Interviewer: How does a minibinder grip a surface where oily and aromatic side chains lie among aspartates and exposed backbone? That is the problem posed by this site on the cyanophage baseplate Pam3 plug gp18 domain-containing protein from Methylobacteriaceae.

The target is: MSGTPQEIPMQPGNRTFGVTLAGKPYLMRQLWNDVADPPFYAIDITPANGDTFADGSTLLAGLPLLTGVDLFGQFGYLGIGGKLVVTSDRDTGEDPTQDGLGVTSRLYFIPD

The starting binder is: ELKYEYKREGSIYLYDVTLPDGSLVIFYAYKTKKGEVDFELMHRTSPITFKEFLENNKEFIDKIKELVLSN

The two are predicted to dock like this:
Amino acid sequence: MSGTPQEIPMQPGNRTFGVTLAGKPYLMRQLWNDVADPPFYAIDITPANGDTFADGSTLLAGLPLLTGVDLFGQFGYLGIGGKLVVTSDRDTGEDPTQDGLGVTSRLYFIPD
Amino acid sequence: ELKYEYKREGSIYLYDVTLPDGSLVIFYAYKTKKGEVDFELMHRTSPITFKEFLENNKEFIDKIKELVLSN
Repeated sequence: MSGTPQEIPMQPGNRTFGVTLAGKPYLMRQLWNDVADPPFYAIDITPANGDTFADGSTLLAGLPLLTGVDLFGQFGYLGIGGKLVVTSDRDTGEDPTQDGLGVTSRLYFIPD
Repeated sequence: ELKYEYKREGSIYLYDVTLPDGSLVIFYAYKTKKGEVDFELMHRTSPITFKEFLENNKEFIDKIKELVLSN
């Protein structure tokens, strides 16, 4: 049985912030990729305080924010301990837009 | 030789590559506004750098570029 979803508060723009996932602190960096066609948000995730993922690595980079998928789905071996999902308030199920992140699109961590 | 799977998620092409030594290179490709293809590493367990991976596998990379650019 999965745990209670945790909303990760997002806002538009390029930002770096701390977040605790399944009891462990991480740094997330969100970046708007305006070179891409269409543009999209991506995030980097690194364990905080000199810690590592379960496999000893320190960076999951460039994770694109795509609506309706488990963004950690192929990274279970990192041991983060949950799913990362983007939702959209709009019926189209769109991916986050530049001004829509944290407004019409939301990011949730769902503990295992 | 190279074992790989990919999937398209919207405009992004995600690749899971397993190298002959069993190590992983996980990356994606997308089309840029200039009509080129960019590659972004997500994670690797492989000791080779992503730059080396791209240089060492040019035929594979060129096929990805063709796929991304085709409509």

Designer: Every structure and binding effect here comes from computation, not measurement. Each candidate adds mutations to the parent, the best binder so far.

Interviewer: What happens with I12->K + Y28->E + K31->R + D38->G?

Designer: A large predicted loss, with no reliable placement on the target. In the parent, strand residues I12 and Y28 both rest on target F40 and P64. Charges probably suit that oily patch poorly, though no mutation is tested alone.

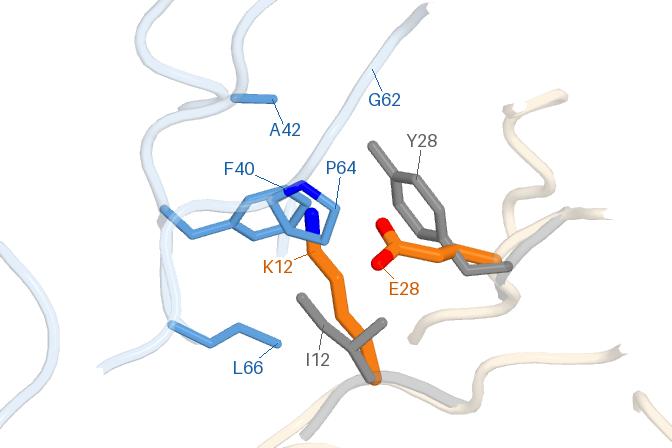
Y28->E and I12->K overlaid on the parent's pose near target F40 and P64, with old side chains gray, new ones orange and target residues blue. In every panel, a dashed line is a polar contact in that particular model; the text goes by what most predictions agree on, which may be fewer bonds.

Interviewer: And L24->Y + Y30->M + T32->N + M42->W?

Designer: That is computed to be strongly unfavorable, and the binding mode becomes uncertain. All four strand positions touch the target in the parent. Methionine cannot reproduce Y30's hydrogen bond to target N33, and tryptophan may crowd target L63 and F75.

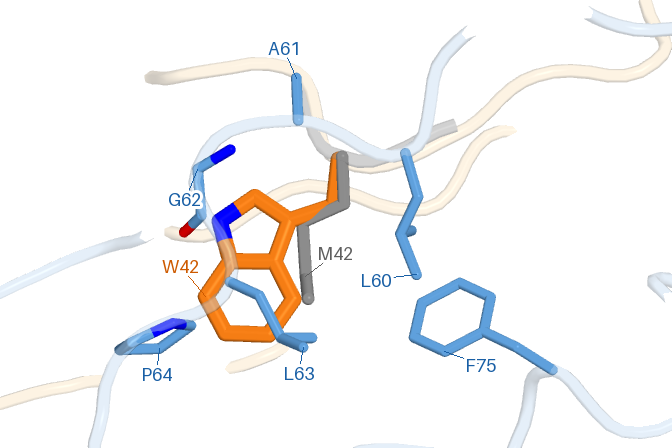
M42->W overlaid on the parent's pose near target A61, L63 and F75.

Interviewer: What about I12->E + H43->N?

Designer: The predicted effect is strongly negative, and the binder sits differently. Residue 12 leaves target F40 and P64 for a salt bridge with target R29, while residue 43 abandons target D55, L59 and Y77 for the region around T46. New polar contacts need not mean a better interface.

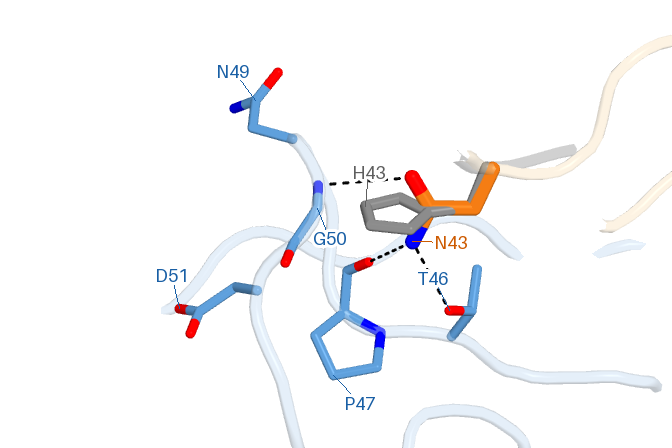
H43->N near target T46, P47 and G50, with the parent overlaid on the candidate's pose.

Interviewer: How does Y13->F + E40->V fare?

Designer: It is a predicted gain and becomes the parent. Strand position 13 has no lasting target contact either way, and V40 only grazes target G62. Binder I12 trades target P64 for L66, and binder S11 loses target P38. These contacts do not explain the gain.

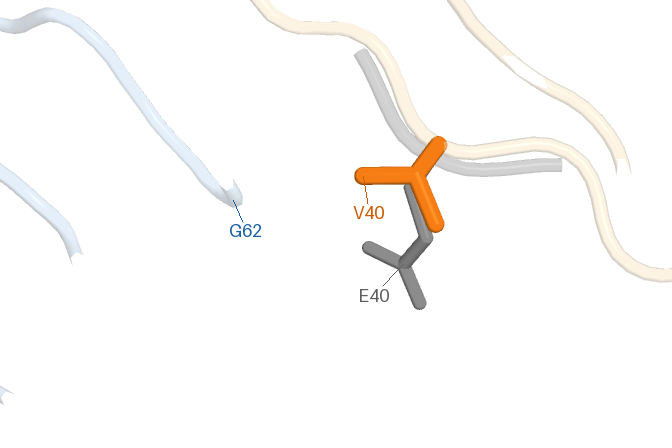
E40->V beside target G62.

Interviewer: What does Y30->I + M42->Y do?

Designer: It is predicted to be very harmful, leaving no dependable pose. Isoleucine lacks the ring that lies against target A36 and F40 and the hydroxyl for bonding to target N33. Added bulk at binder position 42 could also contribute.

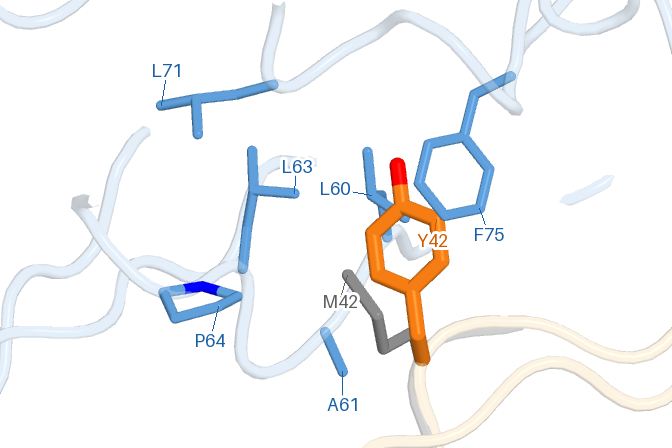
M42->Y overlaid on the parent's pose near target L63, P64 and F75.

Interviewer: And G10->R + I26->F?

Designer: This is computed to be favorable, and both carry forward. Where loop residue G10 made no stable contact, arginine forms a salt bridge with target D95, bonds to the backbone of target T67 and touches target L66. On the third strand, F26 extends isoleucine's contact with target F75 to Q74 and Y77. Charge pairing and broader aromatic packing are both plausible causes.

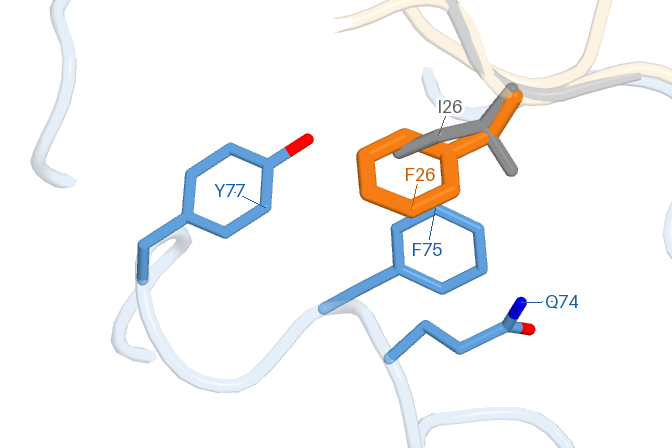
I26->F beside target Q74, F75 and Y77.

Interviewer: What comes of F26->V + Y28->L + K31->N + D38->F?

Designer: It is predicted to be harmless but no better, so the parent stays. V26 retains only target F75, and L28 only target P64. N31 preserves the backbone bond to target D37, which needs no particular side chain. Closer packing of binder F38 against target V35 may help offset the shrinkage.

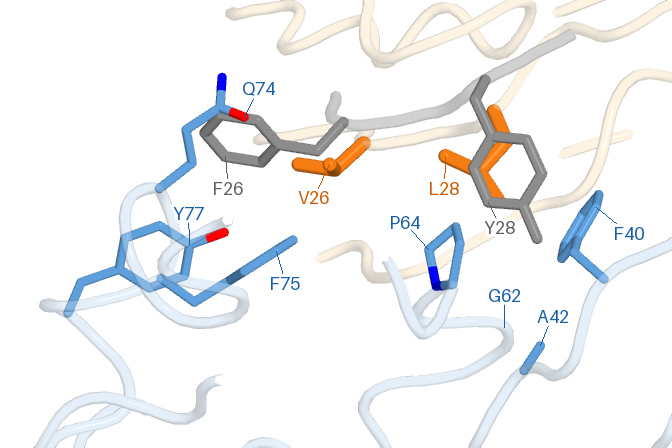
Y28->L and F26->V near target F40, P64, F75 and Y77.

Interviewer: How about F26->L + Y30->E + L41->V + M42->L?

Designer: A large predicted loss, without a trustworthy pose. The binder gives up rings facing target F75 and F40, and E30 would put a negative charge beside the latter. That may be costly, but the four effects cannot be separated.

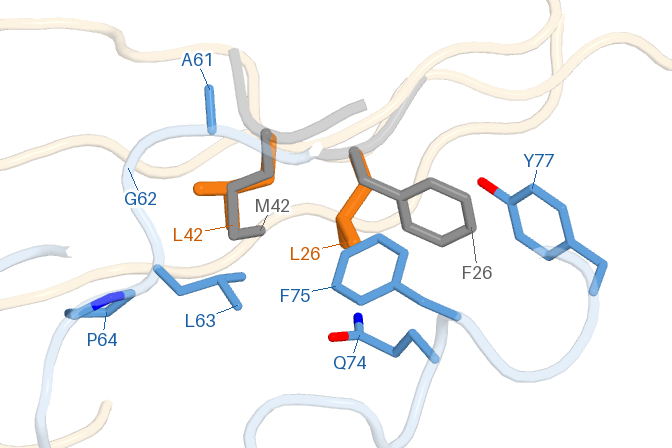
M42->L and F26->L overlaid on the parent's pose near target L63, F75 and Y77.

Interviewer: And I12->E + K33->W?

Designer: The pair is computed to be very unfavorable, and no clear complex emerges. The parent's loop residue K33 forms a salt bridge with target D34, which tryptophan cannot do. Glutamate at 12 would also face the nonpolar target residues F40, P64 and L66. Either could be responsible.

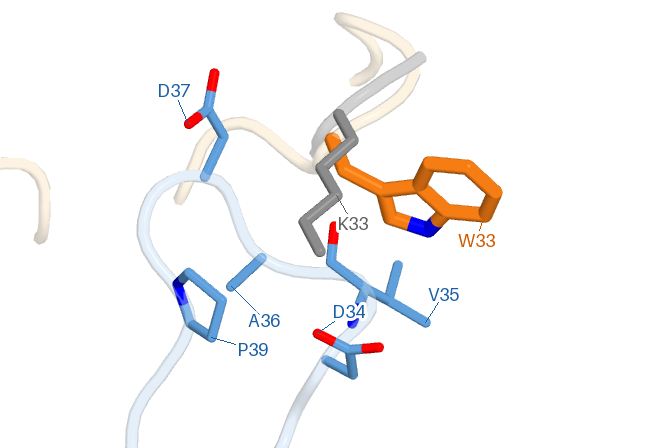
K33->W overlaid on the parent's pose near target D34, V35 and D37.

Interviewer: What about R10->H + I12->W?

Designer: The predicted effect is strongly negative. H10 hydrogen-bonds to target D95 but loses arginine's salt bridge and its reach to target L66 and T67. W12 keeps target F40 and L66 but not P64. A shorter, mostly neutral histidine and a bulky indole may both fit less well.

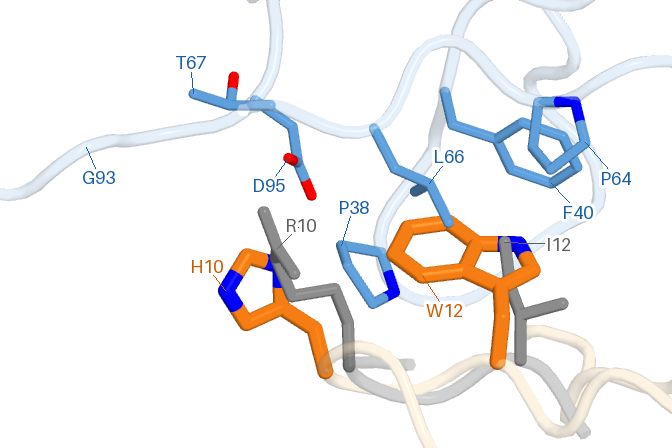
I12->W and R10->H near target F40, L66, T67 and D95.

Interviewer: Where does E9->A + R10->E + I12->R + L41->I land?

Designer: It is a predicted loss. E10 brings a like charge close to target D95, while R12 takes over the salt bridge and still touches target F40, perhaps softening the damage. A9 stays against target L66, and residue 41 remains marginal.

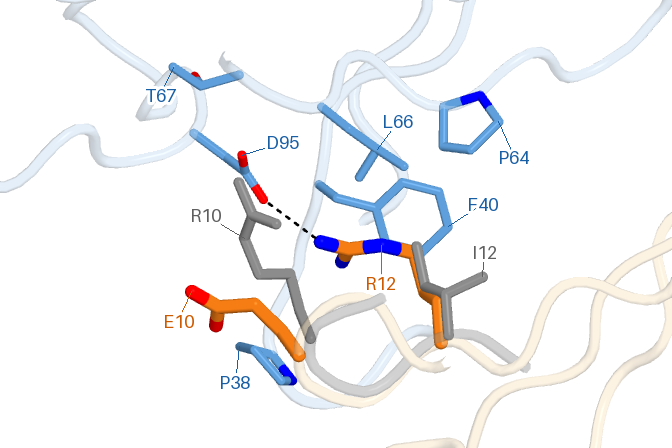
I12->R and R10->E near target F40, L66 and D95.

Interviewer: And E1->G + E9->I + P47->K + S70->N?

Designer: The set is predicted to be helpful and becomes the parent. Only position 9, on the first strand, consistently meets the target: glutamate touched target L66, and isoleucine covers V69 as well. A better hydrophobic match is the likeliest reason, though the other mutations may contribute.

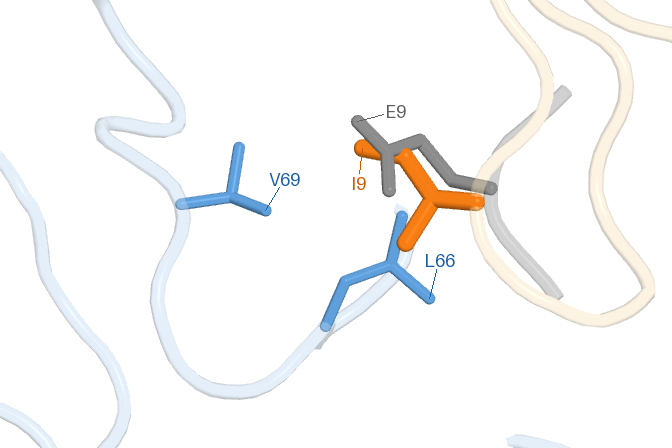
E9->I beside target L66 and V69.

Interviewer: What does V40->E + T49->S do?

Designer: The predicted effect is neutral, and the parent stays. Restoring glutamate removes a glancing contact with target G62, and loop position 49 has no persistent partner. Valine at 40 therefore looks dispensable in this parent.

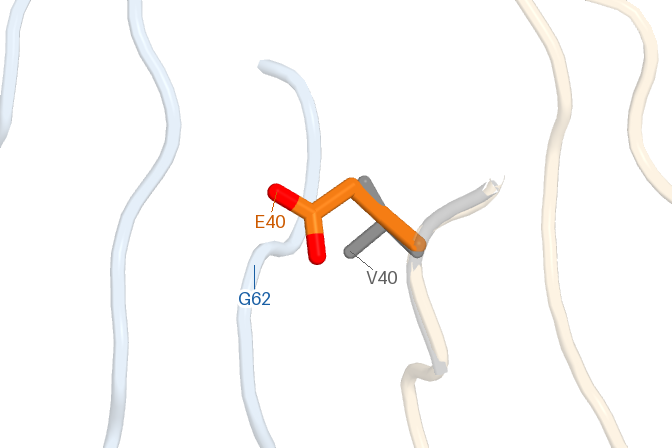
V40->E beside target G62.

Interviewer: How does Y28->F + L41->V compare?

Designer: It is computed to be about level and is not kept. F28 still lies against target F40, G62 and P64, without the hydrogen bond to the G62 backbone, so the hydroxyl seems unnecessary. Residue 41 only brushes target A61 either way.

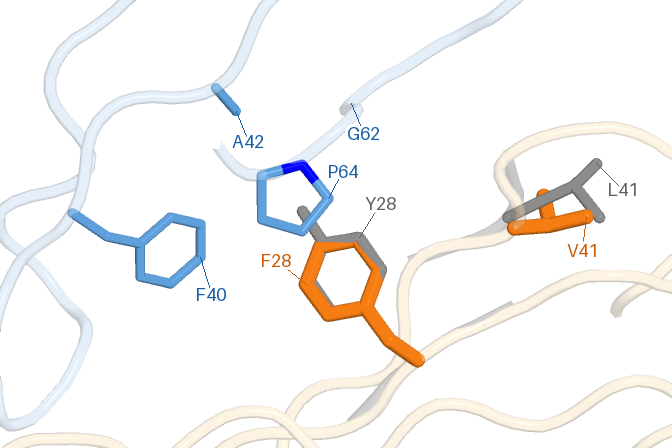
Y28->F and L41->V near target F40, G62 and P64.

Interviewer: And Y30->L + M42->Y?

Designer: That is predicted to be very harmful. L30 keeps its packing with target A36 and F40 but loses the bond to target N33. Y42 adds contacts with target G62 and P64, while binder D16 loses its bond to target Q74. The missing tyrosine at 30 or crowding at 42 may outweigh the extra packing.

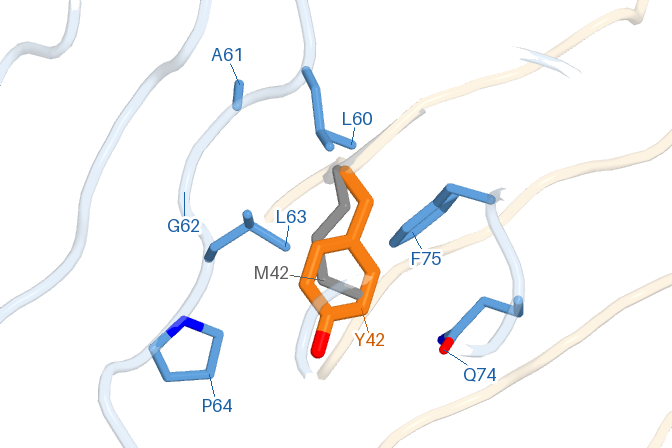
M42->Y near target G62, L63, P64 and F75.

Interviewer: What about D16->S + M42->N?

Designer: It is predicted to be harmless, with no gain to carry forward. Strand residue 16 gives up its hydrogen bond to target Q74. N42 loses target L63 but keeps F75 and the backbone pairing with target A61, adding a side-chain bond to that backbone. Methionine itself appears replaceable.

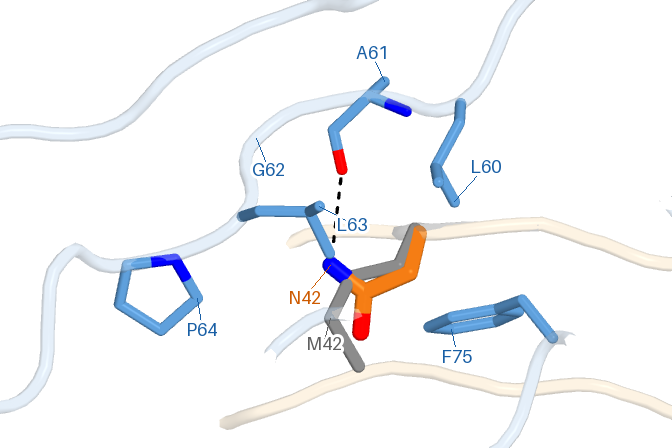
M42->N near target A61, L63 and F75.

Interviewer: And S11->A + R44->Q?

Designer: There is essentially no predicted change, so neither is kept. Alanine in the loop meets target P38 as serine does, and strand position 44 has no regular contact before or after.

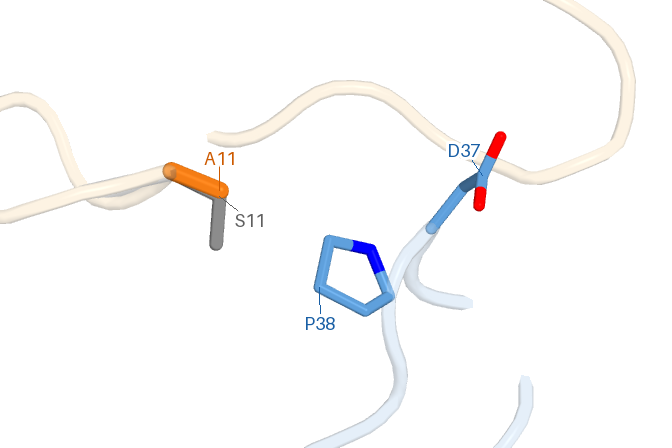
S11->A beside target D37 and P38.

Interviewer: What happens with R10->P + Y28->A + H43->S + L67->I?

Designer: A large predicted loss. P10 lets go of target T67 and D95, and A28 no longer reaches target F40, G62 or P64. S43 keeps target F75 and a bond to Y77 but loses S57 and L78. Binder helix position 67 stays out of contact. Trimming several interface side chains together probably removes too much.

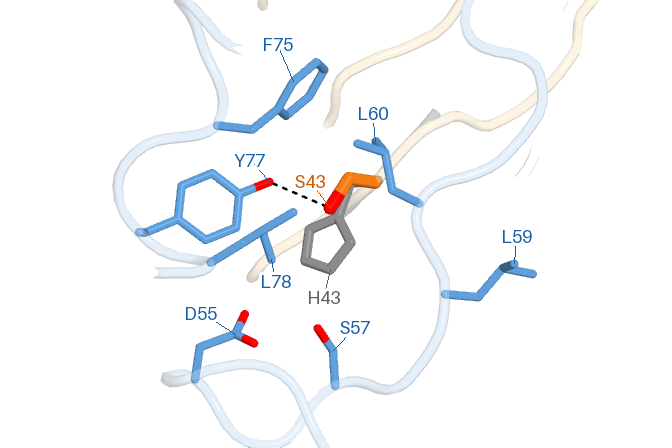
H43->S near target S57, F75, Y77 and L78.

Interviewer: How about L2->I + L14->F + E36->K + T49->S?

Designer: The predicted effect is neutral, and the parent stands. Strand residue L14 only skims target L66, whereas phenylalanine settles against both P64 and L66. The other mutated positions do not engage the target. More contact brings no evident benefit here.

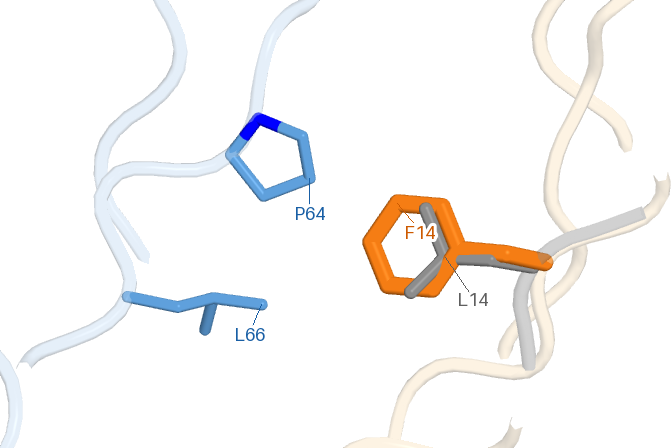
L14->F beside target P64 and L66.

Interviewer: Which design is best overall?

Designer: The one carrying Y13->F + E40->V, then G10->R + I26->F, then E1->G + E9->I + P47->K + S70->N. It shows a large predicted gain over the start, with a confidently modelled interface.

Its sequence is: GLKYEYKRIRSIFLYDVTLPDGSLVFFYAYKTKKGEVDFVLMHRTSKITFKEFLENNKEFIDKIKELVLNN

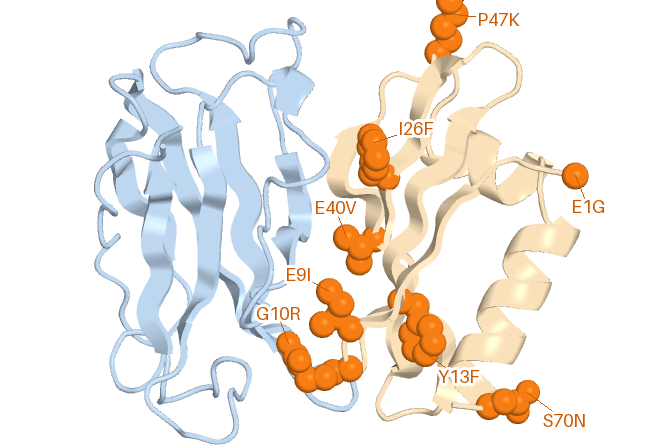
The final complex, with the target pale blue, the binder pale orange and side chains that differ from the start as orange spheres.

Interviewer: So what does this target want from a binder?

Designer: The predictions favor a sheet with a hydrophobic face and positive loop residues beside it, although mutations come in groups and individual roles remain inferences. On that face, they favor isoleucine at 9 against target L66 and V69, isoleucine at 12 against target F40 and L66, and phenylalanine at 26 against target F75 and Y77. Position 28 seems to need nonpolar bulk: tyrosine or phenylalanine serves, as does leucine in one combination that also tolerates valine at 26.

Around the face, they favor binder R10 paired with target D95, binder K33 with target D34, binder Y30 bonded to target N33, and binder H43 beside target S57 and Y77. Backbone bonds from binder positions 31, 33 and 42 to target D37, V35 and A61 complete the interface, with asparagine tolerated at 31 or 42.

They argue against charge or tryptophan at 12, glutamate or alanine at 28, and giving up R10, K33 or H43. Every candidate replacing Y30 is a large predicted loss, but each also changes M42, so the cautious choice is to keep that tyrosine and avoid large rings at 42.